Side-chain substitutions in a minibinder against a Myxococcia deaminase-reductase domain protein

The target was a bacterial bifunctional deaminase-reductase C-terminal domain-containing protein from Myxococcia.

Target sequence: MAASLVELSDAASVDRAARALFGSPLDTRPAVSHSTAVWRAAEDEPVTSIRINEYSPKSDLDFLALHMARARADGIIITGKILREEPTLTYDLRADPRWGDALMEWRERGWGLCDPPWLLILTSGRDLDFGHPIFHGWVRPVIFTTDRAATRKLAAAPCPVISDAAPDIRRAIQHLQVARECECVSIETGASTARTLYESPMVVRELLASVYLEPELDERAQGAPLVKLSEARRMFRSETSATHREKGQHWSFHRLRR

Starting binder sequence: MSLIKKVLKKFKKQVKKFSGENLDKEIMYKVVSLIWEIVDFIEEGGKTPEEAFEKFKKKYKNLSDNIIKKVVDIVYELYK

Backbone model:
Amino acid sequence: MAASLVELSDAASVDRAARALFGSPLDTRPAVSHSTAVWRAAEDEPVTSIRINEYSPKSDLDFLALHMARARADGIIITGKILREEPTLTYDLRADPRWGDALMEWRERGWGLCDPPWLLILTSGRDLDFGHPIFHGWVRPVIFTTDRAATRKLAAAPCPVISDAAPDIRRAIQHLQVARECECVSIETGASTARTLYESPMVVRELLASVYLEPELDERAQGAPLVKLSEARRMFRSETSATHREKGQHWSFHRLRR
Amino acid sequence: MSLIKKVLKKFKKQVKKFSGENLDKEIMYKVVSLIWEIVDFIEEGGKTPEEAFEKFKKKYKNLSDNIIKKVVDIVYELYK
Repeated sequence: MAASLVELSDAASVDRAARALFGSPLDTRPAVSHSTAVWRAAEDEPVTSIRINEYSPKSDLDFLALHMARARADGIIITGKILREEPTLTYDLRADPRWGDALMEWRERGWGLCDPPWLLILTSGRDLDFGHPIFHGWVRPVIFTTDRAATRKLAAAPCPVISDAAPDIRRAIQHLQVARECECVSIETGASTARTLYESPMVVRELLASVYLEPELDERAQGAPLVKLSEARRMFRSETSATHREKGQHWSFHRLRR
Repeated sequence: MSLIKKVLKKFKKQVKKFSGENLDKEIMYKVVSLIWEIVDFIEEGGKTPEEAFEKFKKKYKNLSDNIIKKVVDIVYELYK
């Protein structure tokens, strides 16, 4: 079931897979979309982001969901922490032959997106390895950082370096929207960075949440809390979802829209 | 084009035509925040651009009334 859902041949198959996965097609490009894999210890607790490491549950469906979000985006935001945790990450949509050509067709024909997305790296500048594949691959990296780091640490950067007096996730979004003219920004940061987006003013127009439904999650895979699902539902006007079993584990994939 | 891009494009064009100059980064970031707050206001039952202007003029003291009015009018024009 999961393997057949991830084997995509064209743009139309992407639309069908999104509907099967989220309970609705991904038929819009929201100004700001947040993609995250989460788990909760109890129904009344905030969902906790799932870290990217050897202890985390693996899901091809979650990986596909993430790549669908990337395929619609003309700007993507990550942190320097993600680069350390995923030293081989390329962001190349074509890297996975199961869906790569289909997602590129969907991007180019479906949305008219002929350029790679901007990949904004929100960082203090301390932990950047310019040998990381993202600096040499398909996406267009841009570093968003402090005035001090831009001047002192990042002179050798192989990409634009944007200095900001007080860099944070909201200002990073604003840079992409104003200076890079992005119509759809996909947030892929961990919960500690993304959490403030769930305060007023609410800029997140879409939440794509991959919810790990098993009662236990290894403590080493547990990240920061984000938001209670009940609070997220109050913040968004509509929700669709679908539940899937993959390798004996249950996941639900939610699309919340504002 | 997304709503935010349409609004920013029209706003930048009107400001450049009227003043002959581009706004600095910090003002533009506040304009983006204002756009999203106006969208929220409309979606939460806000009825008129006049109501939005009066609300946000009190909150955005570092933006001129002219800027706030232009942004409000553009968002209401383009929101559908």

All structures and effects on binding described here were computed, and none was measured experimentally.

The first mutant combined V to I at position 31 of the binder with K to E at position 59, and its predicted affinity was lower than that of the parent, the starting design. Neither original residue had a stable contact with the target, and the mutant could not be placed reliably, so contacts did not explain the loss.

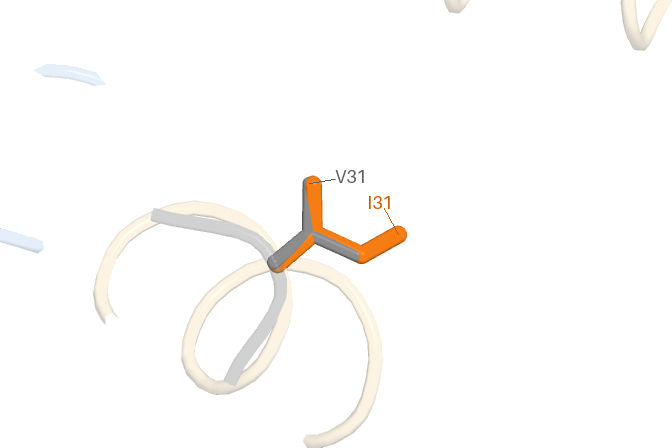
V to I at position 31, with no target residue near enough to draw; close-ups show the old side chain in gray, the new in orange and target residues in blue. Only one of the repeated predictions is pictured each time, with dashes for its possible hydrogen bonds; the discussion ignores those that don't recur across predictions.

Substituting Y to R at position 29 and W to R at position 36 was predicted to diminish binding greatly. In the parent, these aromatic residues of the second helix lay against the target, Y29 on R171, Q174 and H175, and W36 on A31, V203 and R205. No dependable complex emerged. Both substitutions put positive charge beside target arginines, a plausible source of repulsion, but their effects could not be separated.

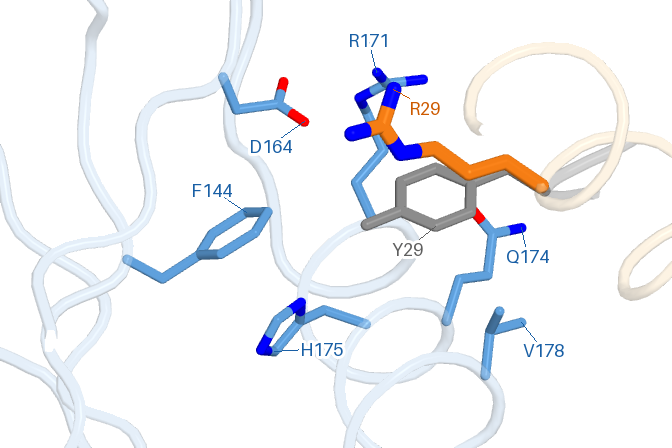
Y to R at position 29, overlaid on the parent's pose, with target R171, Q174, H175 and V178.

The mutant with L to A at position 8 and K to A at position 25 was a much poorer predicted binder. L8 had rested on target V178, while K25 had formed a salt bridge with target D164 and a hydrogen bond to the backbone of S163. Alanine is too short for either role, and the binding mode became uncertain.

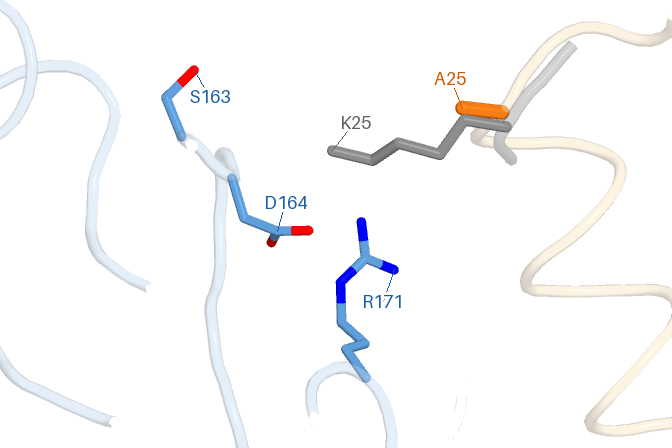
K to A at position 25, with target S163, D164 and R171.

On its own, L to N at position 8 was expected to reduce affinity sharply. The model again found no convincing arrangement. Polar asparagine probably suited target V178 poorly, and may also have weakened the packing of the binder's first helix.

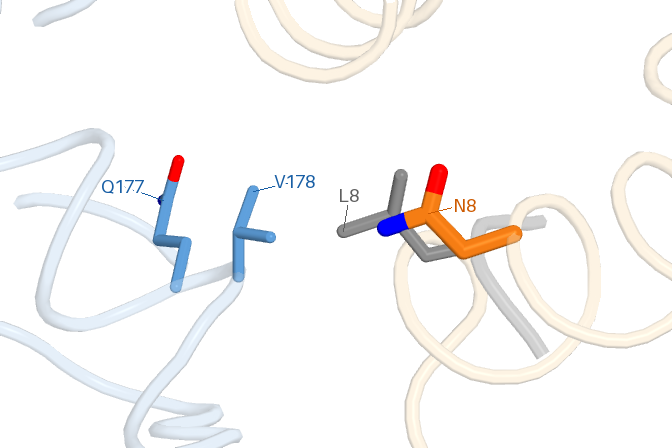
L to N at position 8, with target Q177 and V178.

Predicted affinity was far lower with M to I at position 1 and K to E at position 25. M1 had lain against target E183, and the charge reversal would have set an acid beside target D164. Repulsion there was a reasonable explanation, although the mutant had no trustworthy pose and the substitution at position 1 may have contributed.

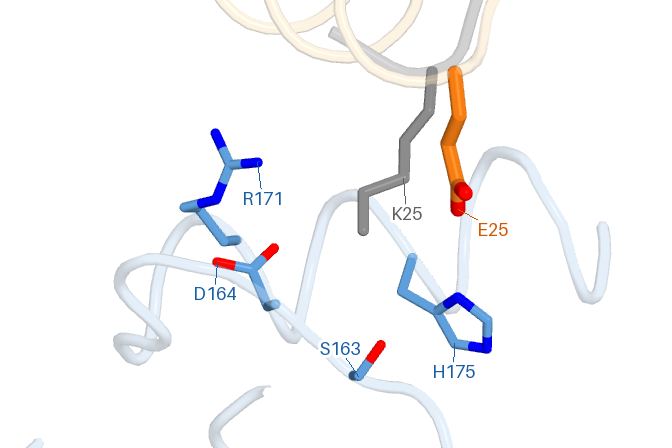
K to E at position 25, with target S163, D164, R171 and H175.

Combining E to I at position 21 with D to V at position 40 gave a better predicted binder, which became the parent. Position 21, in a loop, made no lasting target contact with either residue. D40 had formed salt bridges with target R205 and R258 and a hydrogen bond to the backbone of M202, whereas V40 only grazed M202 and R258. Binder M1 also left target E183. These lost contacts did not account for the gain, nor could it be assigned to one substitution.

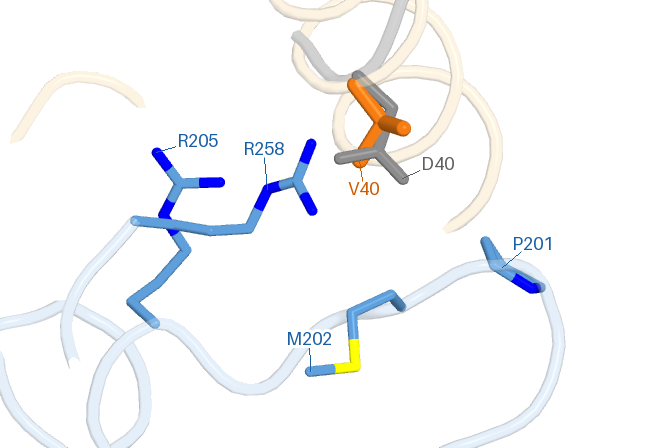
D to V at position 40, with target P201, M202, R205 and R258.

The substitution I to Y at position 4 was predicted to boost binding and was carried forward. I4 had scarcely reached target Q177, but the larger tyrosine settled against target A31. Binder W36 meanwhile left A31 and R205 for the target helix, packing against I173 and Q174 and hydrogen bonding to Q177. The benefit may therefore have come partly from reseating the tryptophan.

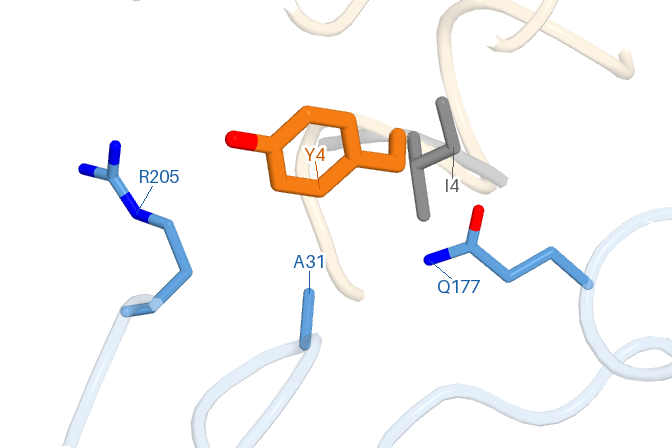
I to Y at position 4, with target A31, Q177 and R205.

Reverting V to D at position 40 was expected to reduce affinity substantially. This was despite a restored salt bridge with target R258 and a new contact between binder Y29 and target V178. Valine was thus preferred in this background, perhaps because the ion pair did not repay the cost of stripping water from an aspartate near target P201 and M202.

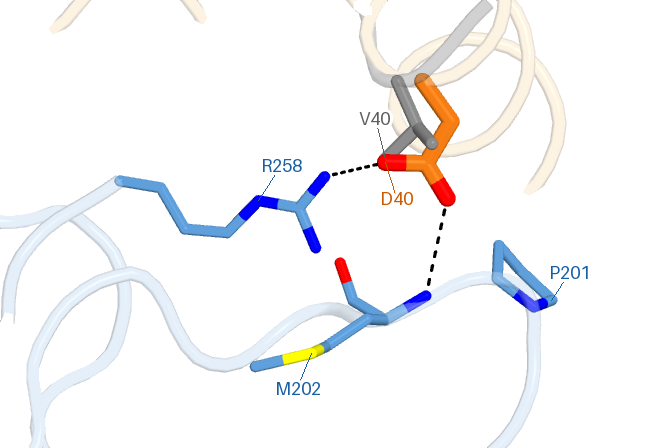
V to D at position 40, with target P201, M202 and R258.

With K to Q at position 5, predicted affinity was higher, and this mutant replaced the parent. K5 had formed a salt bridge with target E183. Glutamine instead lay along target E181, C182 and E183 and hydrogen bonded to the backbones of Q177 and C182, while binder V32 gained contact with target V178. A neutral amide can both donate and accept hydrogen bonds, and it appeared to fit the end of this target helix better than the charged lysine.

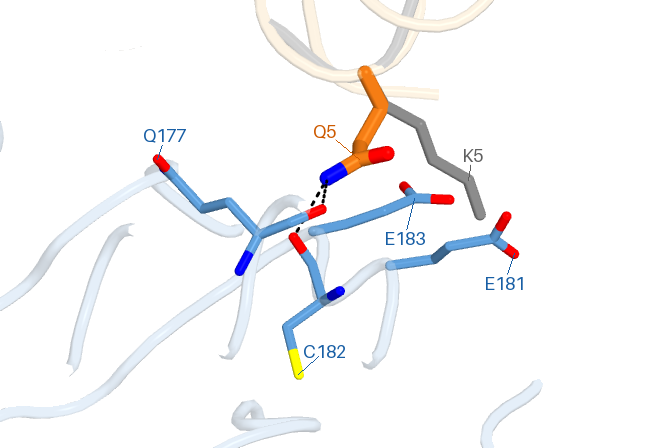
K to Q at position 5, with target Q177, E181, C182 and E183.

Together, Q to R at position 5 and V to F at position 39 were predicted to diminish binding severely. The interface could no longer be modelled with confidence. Arginine may have been unable to reproduce the backbone hydrogen bonds of Q5, or phenylalanine may have been too bulky where V39 had just brushed target R205.

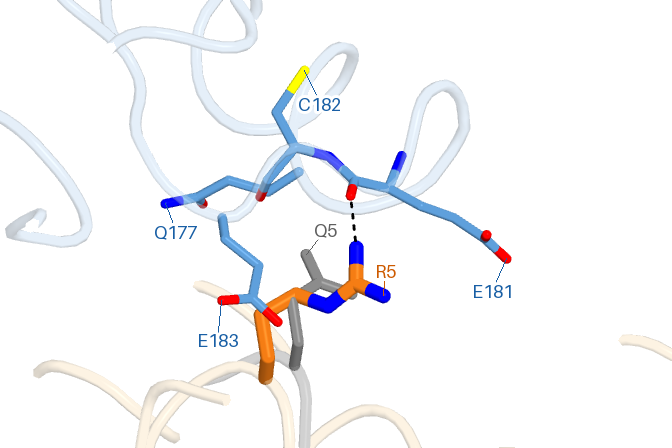
Q to R at position 5, with target Q177, E181, C182 and E183.

A much poorer predicted binder resulted from Y to Q at position 29 with E to M at position 37. Y29 had covered target R171, Q174, H175 and V178, with hydrogen bonds to Q174 and H175, while E37 had touched target P201. The mutant lacked a reliable pose. Loss of the broad aromatic ring was a likely cause, although position 29 was never altered alone.

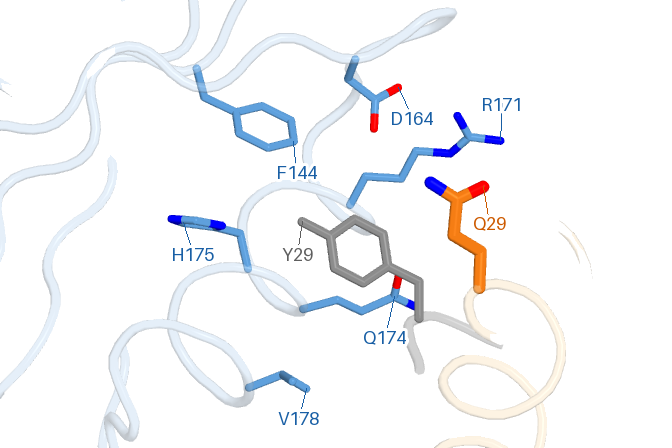
Y to Q at position 29, with target R171, Q174, H175 and V178.

Predicted affinity was much lower after W to L at position 36. Tryptophan had spanned target R170, I173, Q174 and V203 and hydrogen bonded to Q177, but leucine retained only V203. Binder Y29 also lost its hydrogen bond to target H175, and binder V32 its contact with target Q174. Hydrophobicity alone seemed insufficient at this site.

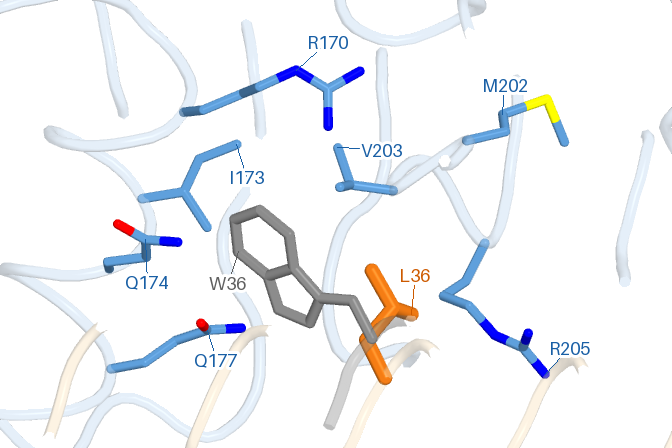
W to L at position 36, with target R170, I173, Q174, Q177 and V203.

Pairing M to W at position 28 with W to H at position 36 left predicted affinity essentially unchanged, and the parent was retained. W28 lay on target V178, as methionine had. H36 packed only against target V203 but, unlike leucine, kept the hydrogen bond to Q177. Binder Y29 lost its hydrogen bonds, while new contacts included a salt bridge from binder K12 to target E181. The result suggested that a ring able to bond with Q177 mattered at position 36, although W28 may have compensated for the smaller histidine.

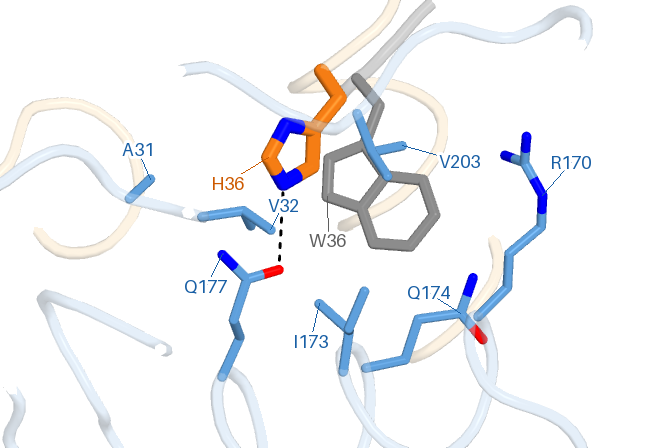
W to H at position 36, with target R170, I173, Q174, Q177 and V203.

The substitution Y to V at position 4 was expected to reduce affinity. Valine lost target A31 and made only marginal contact with Q177, much like the original isoleucine. Binder W36 returned to target A31 and R205, and binder Y29 lost its hydrogen bonds to target Q174 and H175. This supported the inference that a large residue at position 4 helped position the second helix.

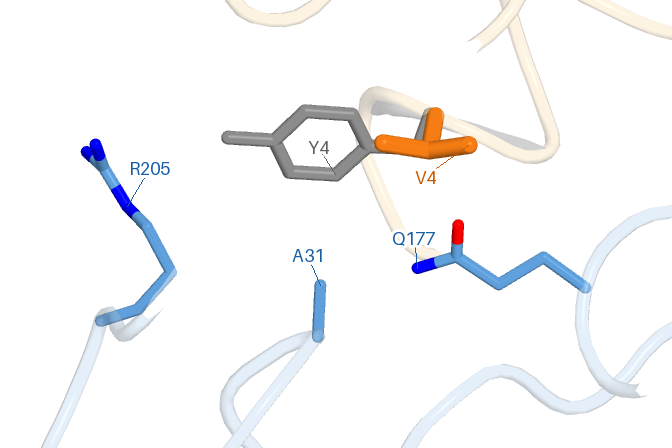
Y to V at position 4, with target A31, Q177 and R205.

Changing K to D at position 25 was predicted to diminish binding. Aspartate kept neither the salt bridge with target D164 nor the hydrogen bond to S163, and found no stable partner, even with target R171 nearby. In keeping with the alanine and glutamate double mutants, the site appeared to favor a long, positive side chain.

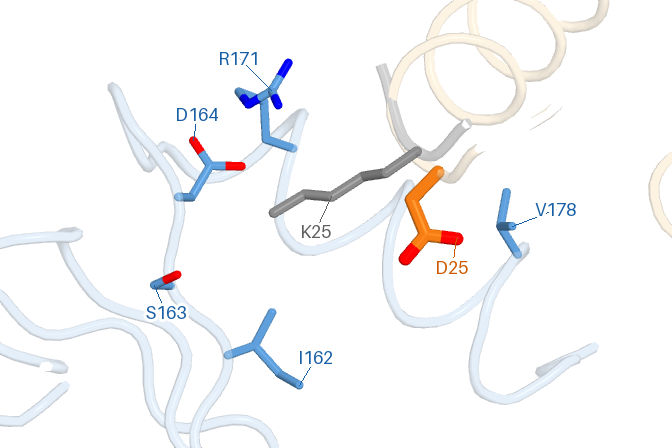
K to D at position 25, with target S163, D164 and R171.

The best design overall, a far better predicted binder than the starting one, carried I to Y at position 4, K to Q at position 5, E to I at position 21 and D to V at position 40.

Final binder sequence: MSLYQKVLKKFKKQVKKFSGINLDKEIMYKVVSLIWEIVVFIEEGGKTPEEAFEKFKKKYKNLSDNIIKKVVDIVYELYK

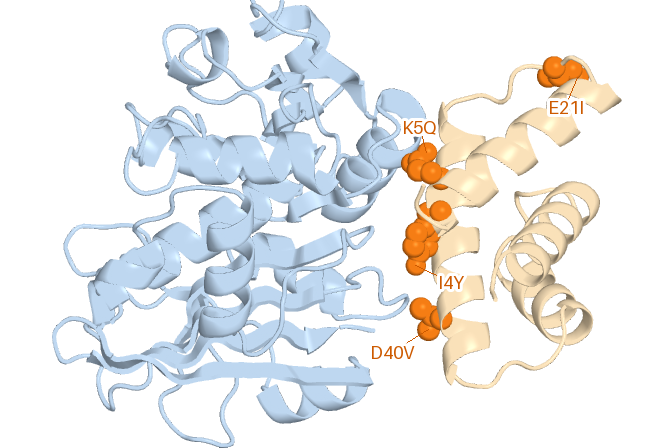
The final complex, with the target in pale blue, the binder in pale orange and side chains differing from the start as orange spheres.

The predictions favored a binder built around the target helix from R170 to V178, with tyrosine at binder position 29 and a hydrogen-bonding aromatic residue at position 36 facing target Q177. Around these, they favored tyrosine at position 4 against target A31, glutamine at position 5 for the target backbone at Q177 and C182, leucine over asparagine at position 8, lysine at position 25 for target D164, and valine at position 40. Binder E26, E43 and E44 paired with target arginines, but their importance was untested. The substitutions to avoid were smaller aliphatic residues at positions 4 and 36, acids at positions 25 and 40 and, less certainly, loss of the ring at position 29. A salt bridge alone did not ensure higher predicted affinity, since neutral residues were preferred at both positions 5 and 40.